# Designing a minibinder against a bacterial cupin

The target is a bacterial cupin protein, or possibly one domain of it. Its site combines strand and loop residues with a helix near the end of the chain.

Target sequence: MPFDWIEESDCVFYSPESIFTLSRDMIEFLLLSARNNTRRQSRLCTHHSHKSLLHEMIIVHLKGNYIPPHKHVDKIESFHIIKGMLAVLVFSDDGNIMKTVMLNSKGECLYYRLSNNLYHMVVPLSEYVVFHEVTNGPFNKGDIIVPKWAPIDDNEKILEFQNNISNKVLKSM

Starting sequence of the 76-residue minibinder: GEAEKKAAYEAIAAEFERQVKEVLERLKAGELTKEEAKEEILNLYSFFARQLKKKGVPPAELRDLYLAYLKEVDEA

Each variant is compared with the parent sequence, meaning the best design so far. All structures and outcomes here come from computation, and none has been measured experimentally.

## 1. Positions 35 and 53

After editing glutamate 35 to alanine and lysine 53 to leucine, how well is the binder expected to bind?

Prediction: Probably less well than before. In the binder's second helix, Glu35 forms a salt bridge with target Arg35, while Lys53 hydrogen-bonds to the target backbone at Ser172 and Met173. Neither new side chain can make such bonds, but the variant has no reliable pose and neither edit can be blamed alone.

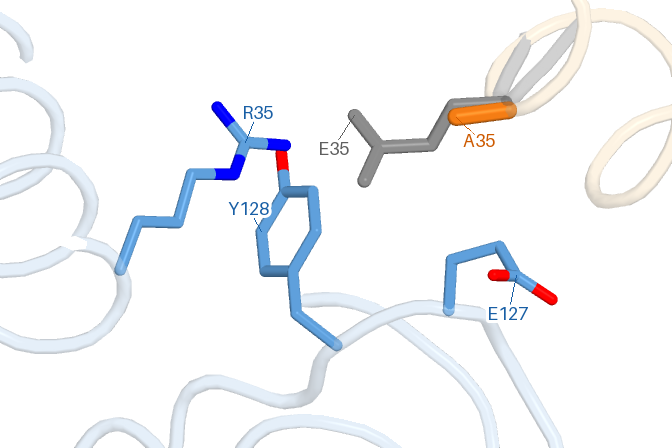
Glutamate 35 to alanine, overlaid on the parent's pose, with the old side chain gray, the new one orange, and target Arg35, Glu127 and Tyr128 blue. Only one of the repeated predictions is pictured each time, with dashes for its possible hydrogen bonds; only those that persist from model to model count as bonds in the text.

## 2. Position 42

Can the leucine 42 to phenylalanine variant out-bind the parent sequence in the model?

Prediction: No, it falls short. Binder Leu42, in the second helix, nestles against target Met85, Leu125 and Ser126. A rigid ring may be too bulky there, though the variant's placement is too uncertain to tell.

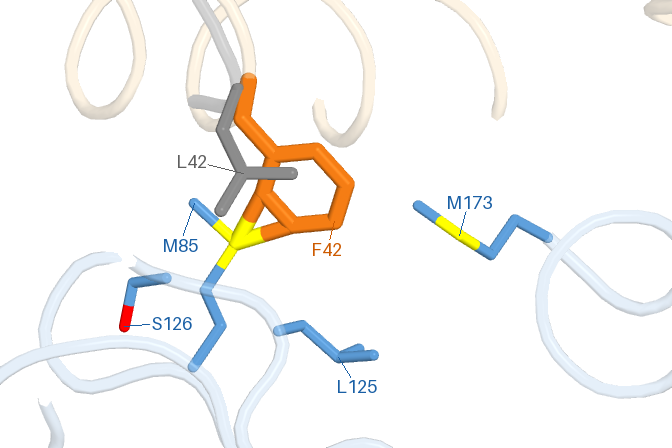
Leucine 42 to phenylalanine, with target Met85, Leu125, Ser126 and Met173.

## 3. Positions 35 and 38

How should a variant with glutamate 35 to leucine and lysine 38 to tyrosine rank against the parent sequence?

Prediction: Below it. Leucine cannot keep the salt bridge to target Arg35, whereas binder Lys38, one turn along, only grazes target Glu127. The lost charge is a plausible cause, but no dependable pose emerges to confirm it.

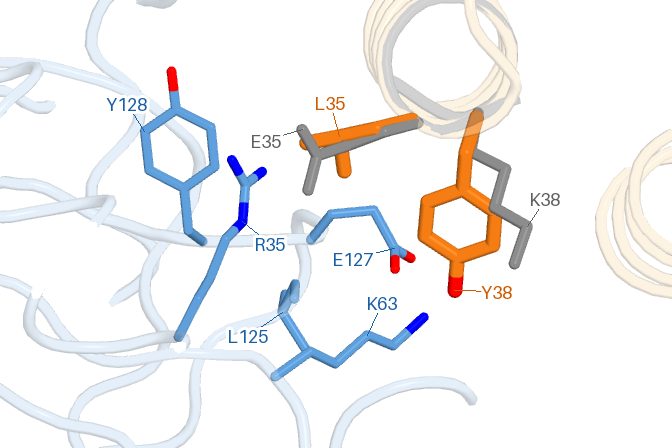
Glutamate 35 to leucine and lysine 38 to tyrosine, overlaid on the parent's pose near target Arg35 and Glu127.

## 4. Position 39

Is it true, as a colleague expects, that editing glutamate 39 to aspartate weakens binding?

Prediction: No, computed binding is far stronger. Binder Glu39 forms a salt bridge with target Lys83. The shorter Asp39 instead rests against target Ser126 and Glu127 and hydrogen-bonds to the latter's backbone. This fit to the loop seems to outweigh having two negative charges close together.

Elsewhere, binder Lys38 gains a salt bridge to target Glu127, and binder Ser46 and Lys53 meet target Met85 and Met173 respectively, while binder Leu67 leaves target Leu170. Asp39 is carried forward.

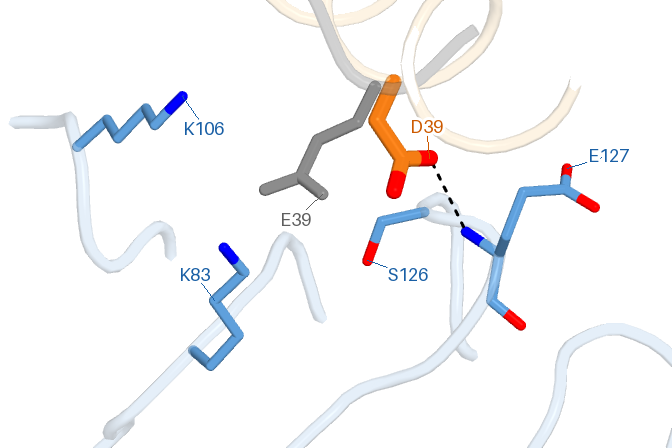
Glutamate 39 to aspartate, with target Lys83, Ser126 and Glu127.

## 5. Position 43

Could editing asparagine 43 to glutamine weaken the modelled interaction?

Prediction: Unlikely; it should strengthen it. Both amides hydrogen-bond from the second helix to target Asn104, but glutamine also lies against target Lys106, perhaps thanks to its extra carbon. Binder Leu67 regains its contact with target Leu170. Gln43 joins the parent sequence.

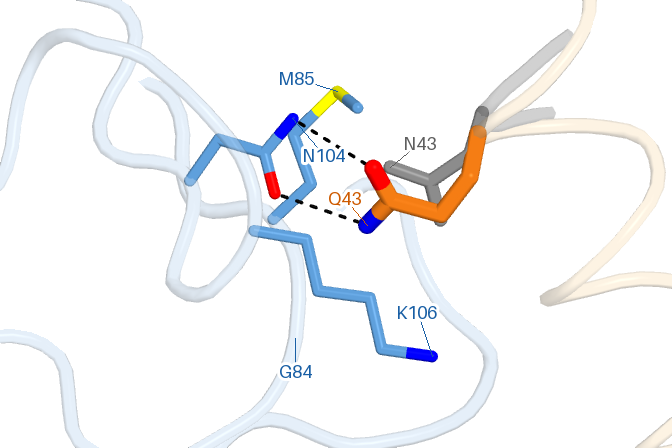
Asparagine 43 to glutamine, with target Met85, Asn104 and Lys106.

## 6. Position 38

After editing lysine 38 to tyrosine alone, how well is the binder expected to bind?

Prediction: Probably about as well as before. In the current parent, Lys38 only brushes target Glu127. Tyrosine makes fuller contact with that residue for no evident benefit, so lysine stays.

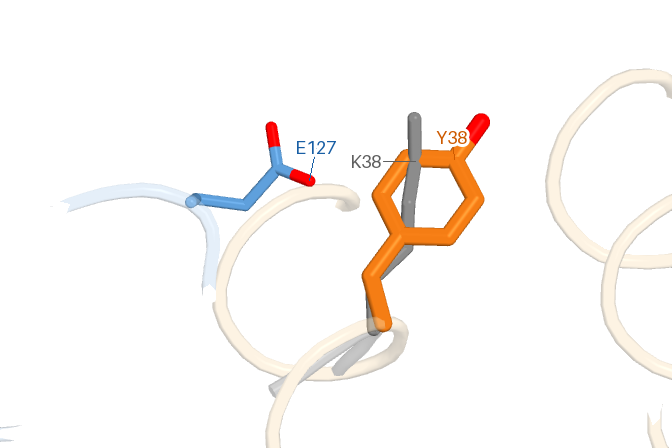
Lysine 38 to tyrosine, beside target Glu127.

## 7. Position 67

Can the leucine 67 to isoleucine variant out-bind the parent sequence in the model?

Prediction: No, it ties. From the binder's third helix, either isomer touches target Leu170, suggesting that this hydrophobic contact tolerates a change in branching. Leu67 is retained.

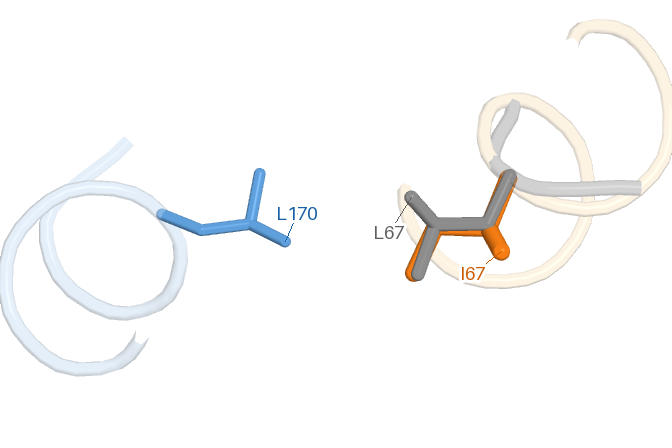
Leucine 67 to isoleucine, beside target Leu170.

## 8. Positions 42 and 63

Where should a variant with leucine 42 to isoleucine and arginine 63 to asparagine rank?

Prediction: Below the parent sequence. Binder Ile42 still meets target Met85 and Ser126 but misses Leu125. In the third helix, Arg63 lies along target Leu170 and Lys171, whereas Asn63 reaches only Lys171. Either loss of packing could be responsible.

Other contacts shift too: binder Tyr45 settles against target Leu170 and hydrogen-bonds to its backbone, binder Leu67 leaves that residue, and binder Lys53 loses its bond to target Ser172.

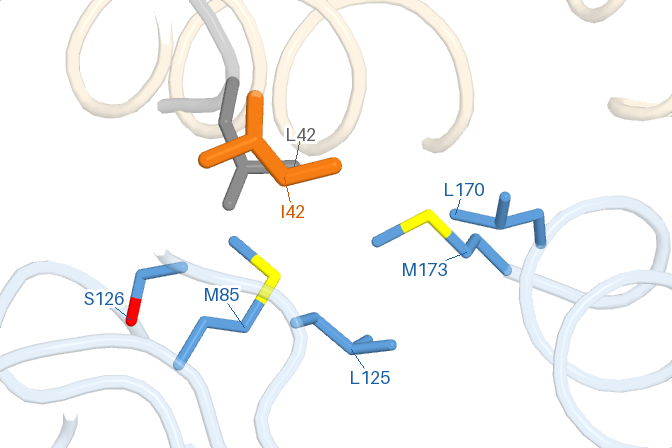
Leucine 42 to isoleucine, with target Met85, Leu125 and Ser126.

## 9. Positions 35 and 38

A colleague expects poorer binding from glutamate 35 to leucine with lysine 38 to tryptophan. Does the model agree?

Prediction: Yes, modelled binding is weaker. Binder Leu35 still touches target Glu127 and removes the like-charge pairing there, but gives up the salt bridge to target Arg35. Binder Trp38 finds no lasting contact, so it appears to offer nothing in return.

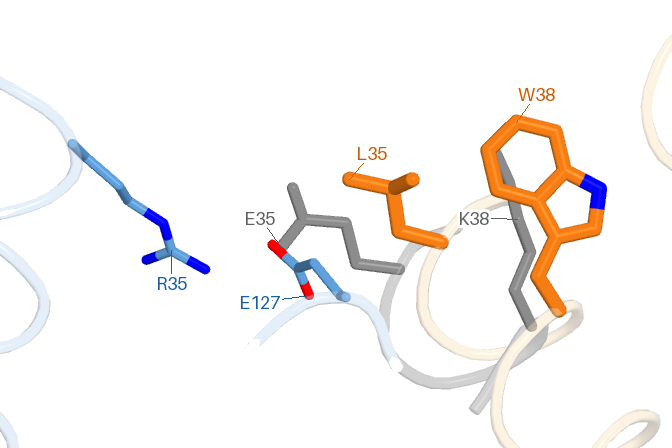
Glutamate 35 to leucine and lysine 38 to tryptophan, with target Arg35 and Glu127.

## 10. Positions 39 and 63

Could aspartate 39 to glutamate, together with arginine 63 to leucine, weaken the modelled interaction?

Prediction: Yes, it likely does. Binder Glu39 loses the backbone hydrogen bond to target Glu127 and only skims that loop, without restoring the salt bridge to target Lys83. Binder Leu63 keeps arginine's contacts with target Leu170 and Lys171, and the surrounding shifts of variant 8 recur. Position 39 is the likelier cause, though it is not isolated here.

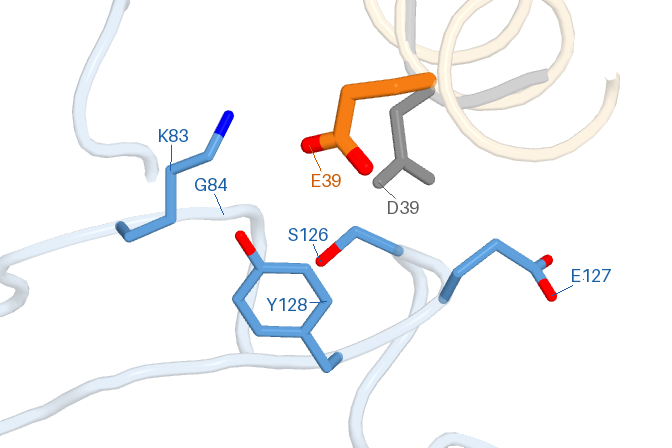
Aspartate 39 to glutamate, with target Lys83, Gly84, Ser126 and Glu127.

## 11. Positions 39 and 53

After editing aspartate 39 to glutamate and lysine 53 to glutamate, how well is the binder expected to bind?

Prediction: Probably far less well than before. Binder Glu39 again loses its hold on target Ser126 and Glu127. Binder Lys53 bonds to the backbone of target Ser172 and leans on Met173, while Glu53 makes no stable contact. A carboxylate cannot replace lysine as a hydrogen-bond donor, and losing two attachments together may explain the large drop.

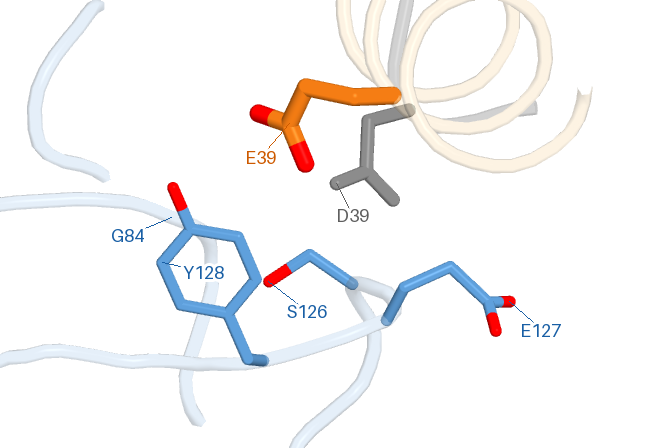
Aspartate 39 to glutamate, with target Gly84, Ser126, Glu127 and Tyr128.

## 12. Positions 50 and 63

Can a variant with arginine 50 to lysine and arginine 63 to tyrosine out-bind the parent sequence in the model?

Prediction: Yes, it can. Binder Tyr63 keeps the contacts with target Leu170 and Lys171 and adds packing and a hydrogen bond to Asn167, as suits a ring tipped with a hydroxyl. In the second helix, position 50 merely trades a faint contact with target Glu108 for one with Met173.

The contacts point to tyrosine, but neither edit is tested alone. The surrounding shifts of variants 8 and 10 appear again, so they cannot by themselves explain the gain. Both edits are carried forward.

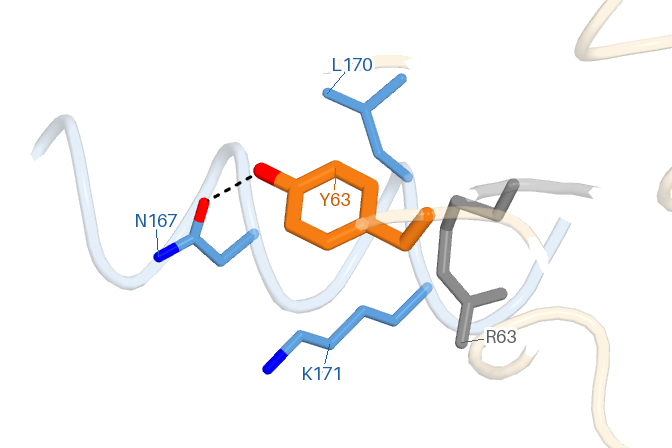
Arginine 63 to tyrosine, with target Asn167, Leu170 and Lys171.

## 13. Positions 35 and 63

How should a variant with glutamate 35 to aspartate and tyrosine 63 to valine rank against the parent sequence?

Prediction: Level with it. In this parent, Glu35 only rests against target Glu127. Asp35 recovers the salt bridge to target Arg35, though its charge sits near Glu127, which now pairs with binder Lys38. Binder Val63 keeps target Leu170 and Lys171 but loses Asn167. Gains and losses may cancel, and neither edit is kept.

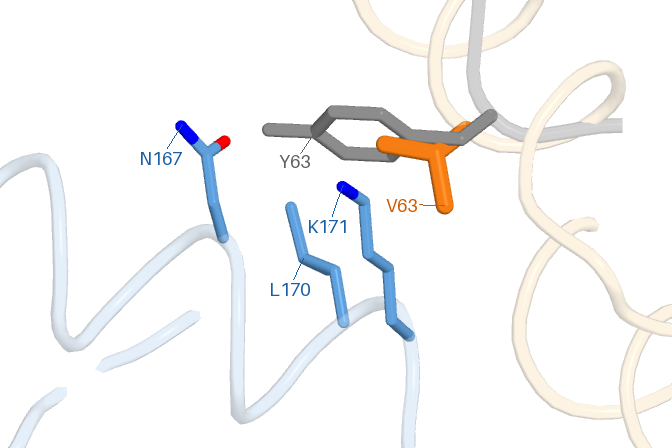
Tyrosine 63 to valine, with target Asn167, Leu170 and Lys171.

## 14. Position 49

Does editing alanine 49 to asparagine weaken binding, as a colleague predicts?

Prediction: No, computed binding is comparable. From the second helix, Asn49 presses against target Met173, which alanine hardly reaches, and binder Pro59 meets target Ser172. However, binder Ser46 loses its own contact with Met173, so packing may simply be redistributed. Ala49 stays.

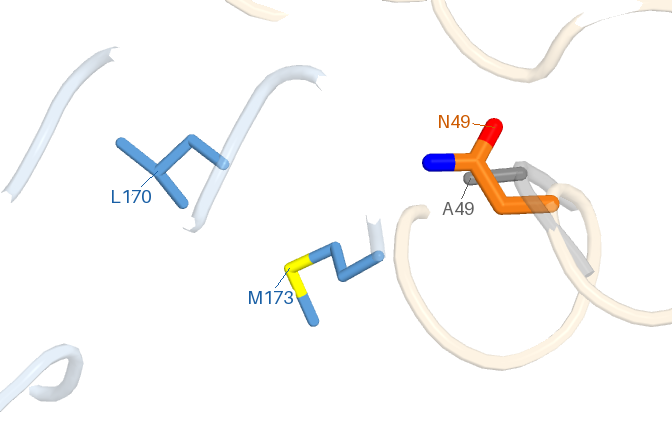
Alanine 49 to asparagine, with target Leu170 and Met173.

## 15. Positions 35 and 60

Could glutamate 35 to aspartate, together with alanine 60 to aspartate, weaken the modelled interaction?

Prediction: Unlikely; it should stay similar. Binder Asp35 again pairs with target Arg35 while lying near the negative Glu127. In the third helix, Ala60 touches target Lys171 and shares a backbone-to-backbone hydrogen bond with it, whereas Asp60 scarcely meets it. These effects may offset each other, and the parent sequence stands.

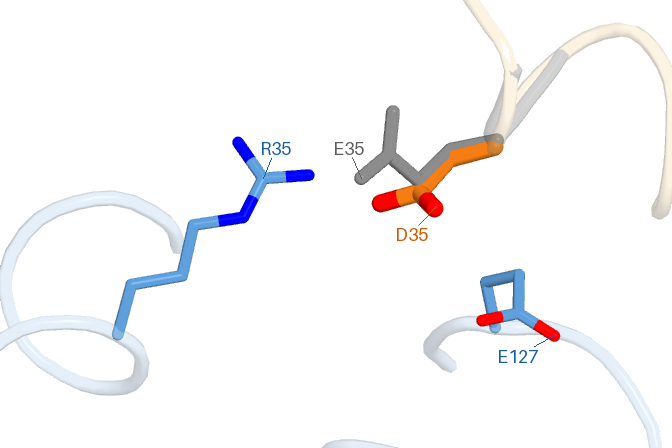
Glutamate 35 to aspartate, with target Arg35 and Glu127.

## What the target wants from a binder

The best design is variant 12, predicted to bind far better than the start. It carries glutamate 39 to aspartate, asparagine 43 to glutamine, arginine 50 to lysine and arginine 63 to tyrosine.

Final sequence: GEAEKKAAYEAIAAEFERQVKEVLERLKAGELTKEEAKDEILQLYSFFAKQLKKKGVPPAELYDLYLAYLKEVDEA

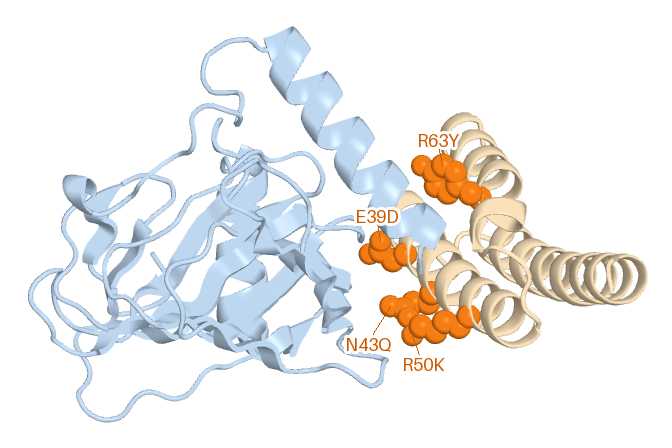
The final complex, with the target pale blue, the binder pale orange and side chains that differ from the start as orange spheres.

On the binder's second helix, the predictions favor a short acid at 39 to bond with the backbone of target Glu127, leucine at 42 against target Met85, Leu125 and Ser126, and glutamine at 43 to span target Asn104 and Lys106. Single edits support all three.

Near the target's chain end, binder Tyr45, Ser46 and Ala60 together cover Leu170, Lys171 and Met173. Tyrosine at 63 also reaches target Asn167, although valine ties when paired with Asp35. Positions 38, 49 and 67 tolerate the single edits tried.

The predictions argue against phenylalanine at 42 and glutamate at 39. Less firmly, because the evidence comes from paired edits, they also discourage removing the acid at 35 or the lysine at 53.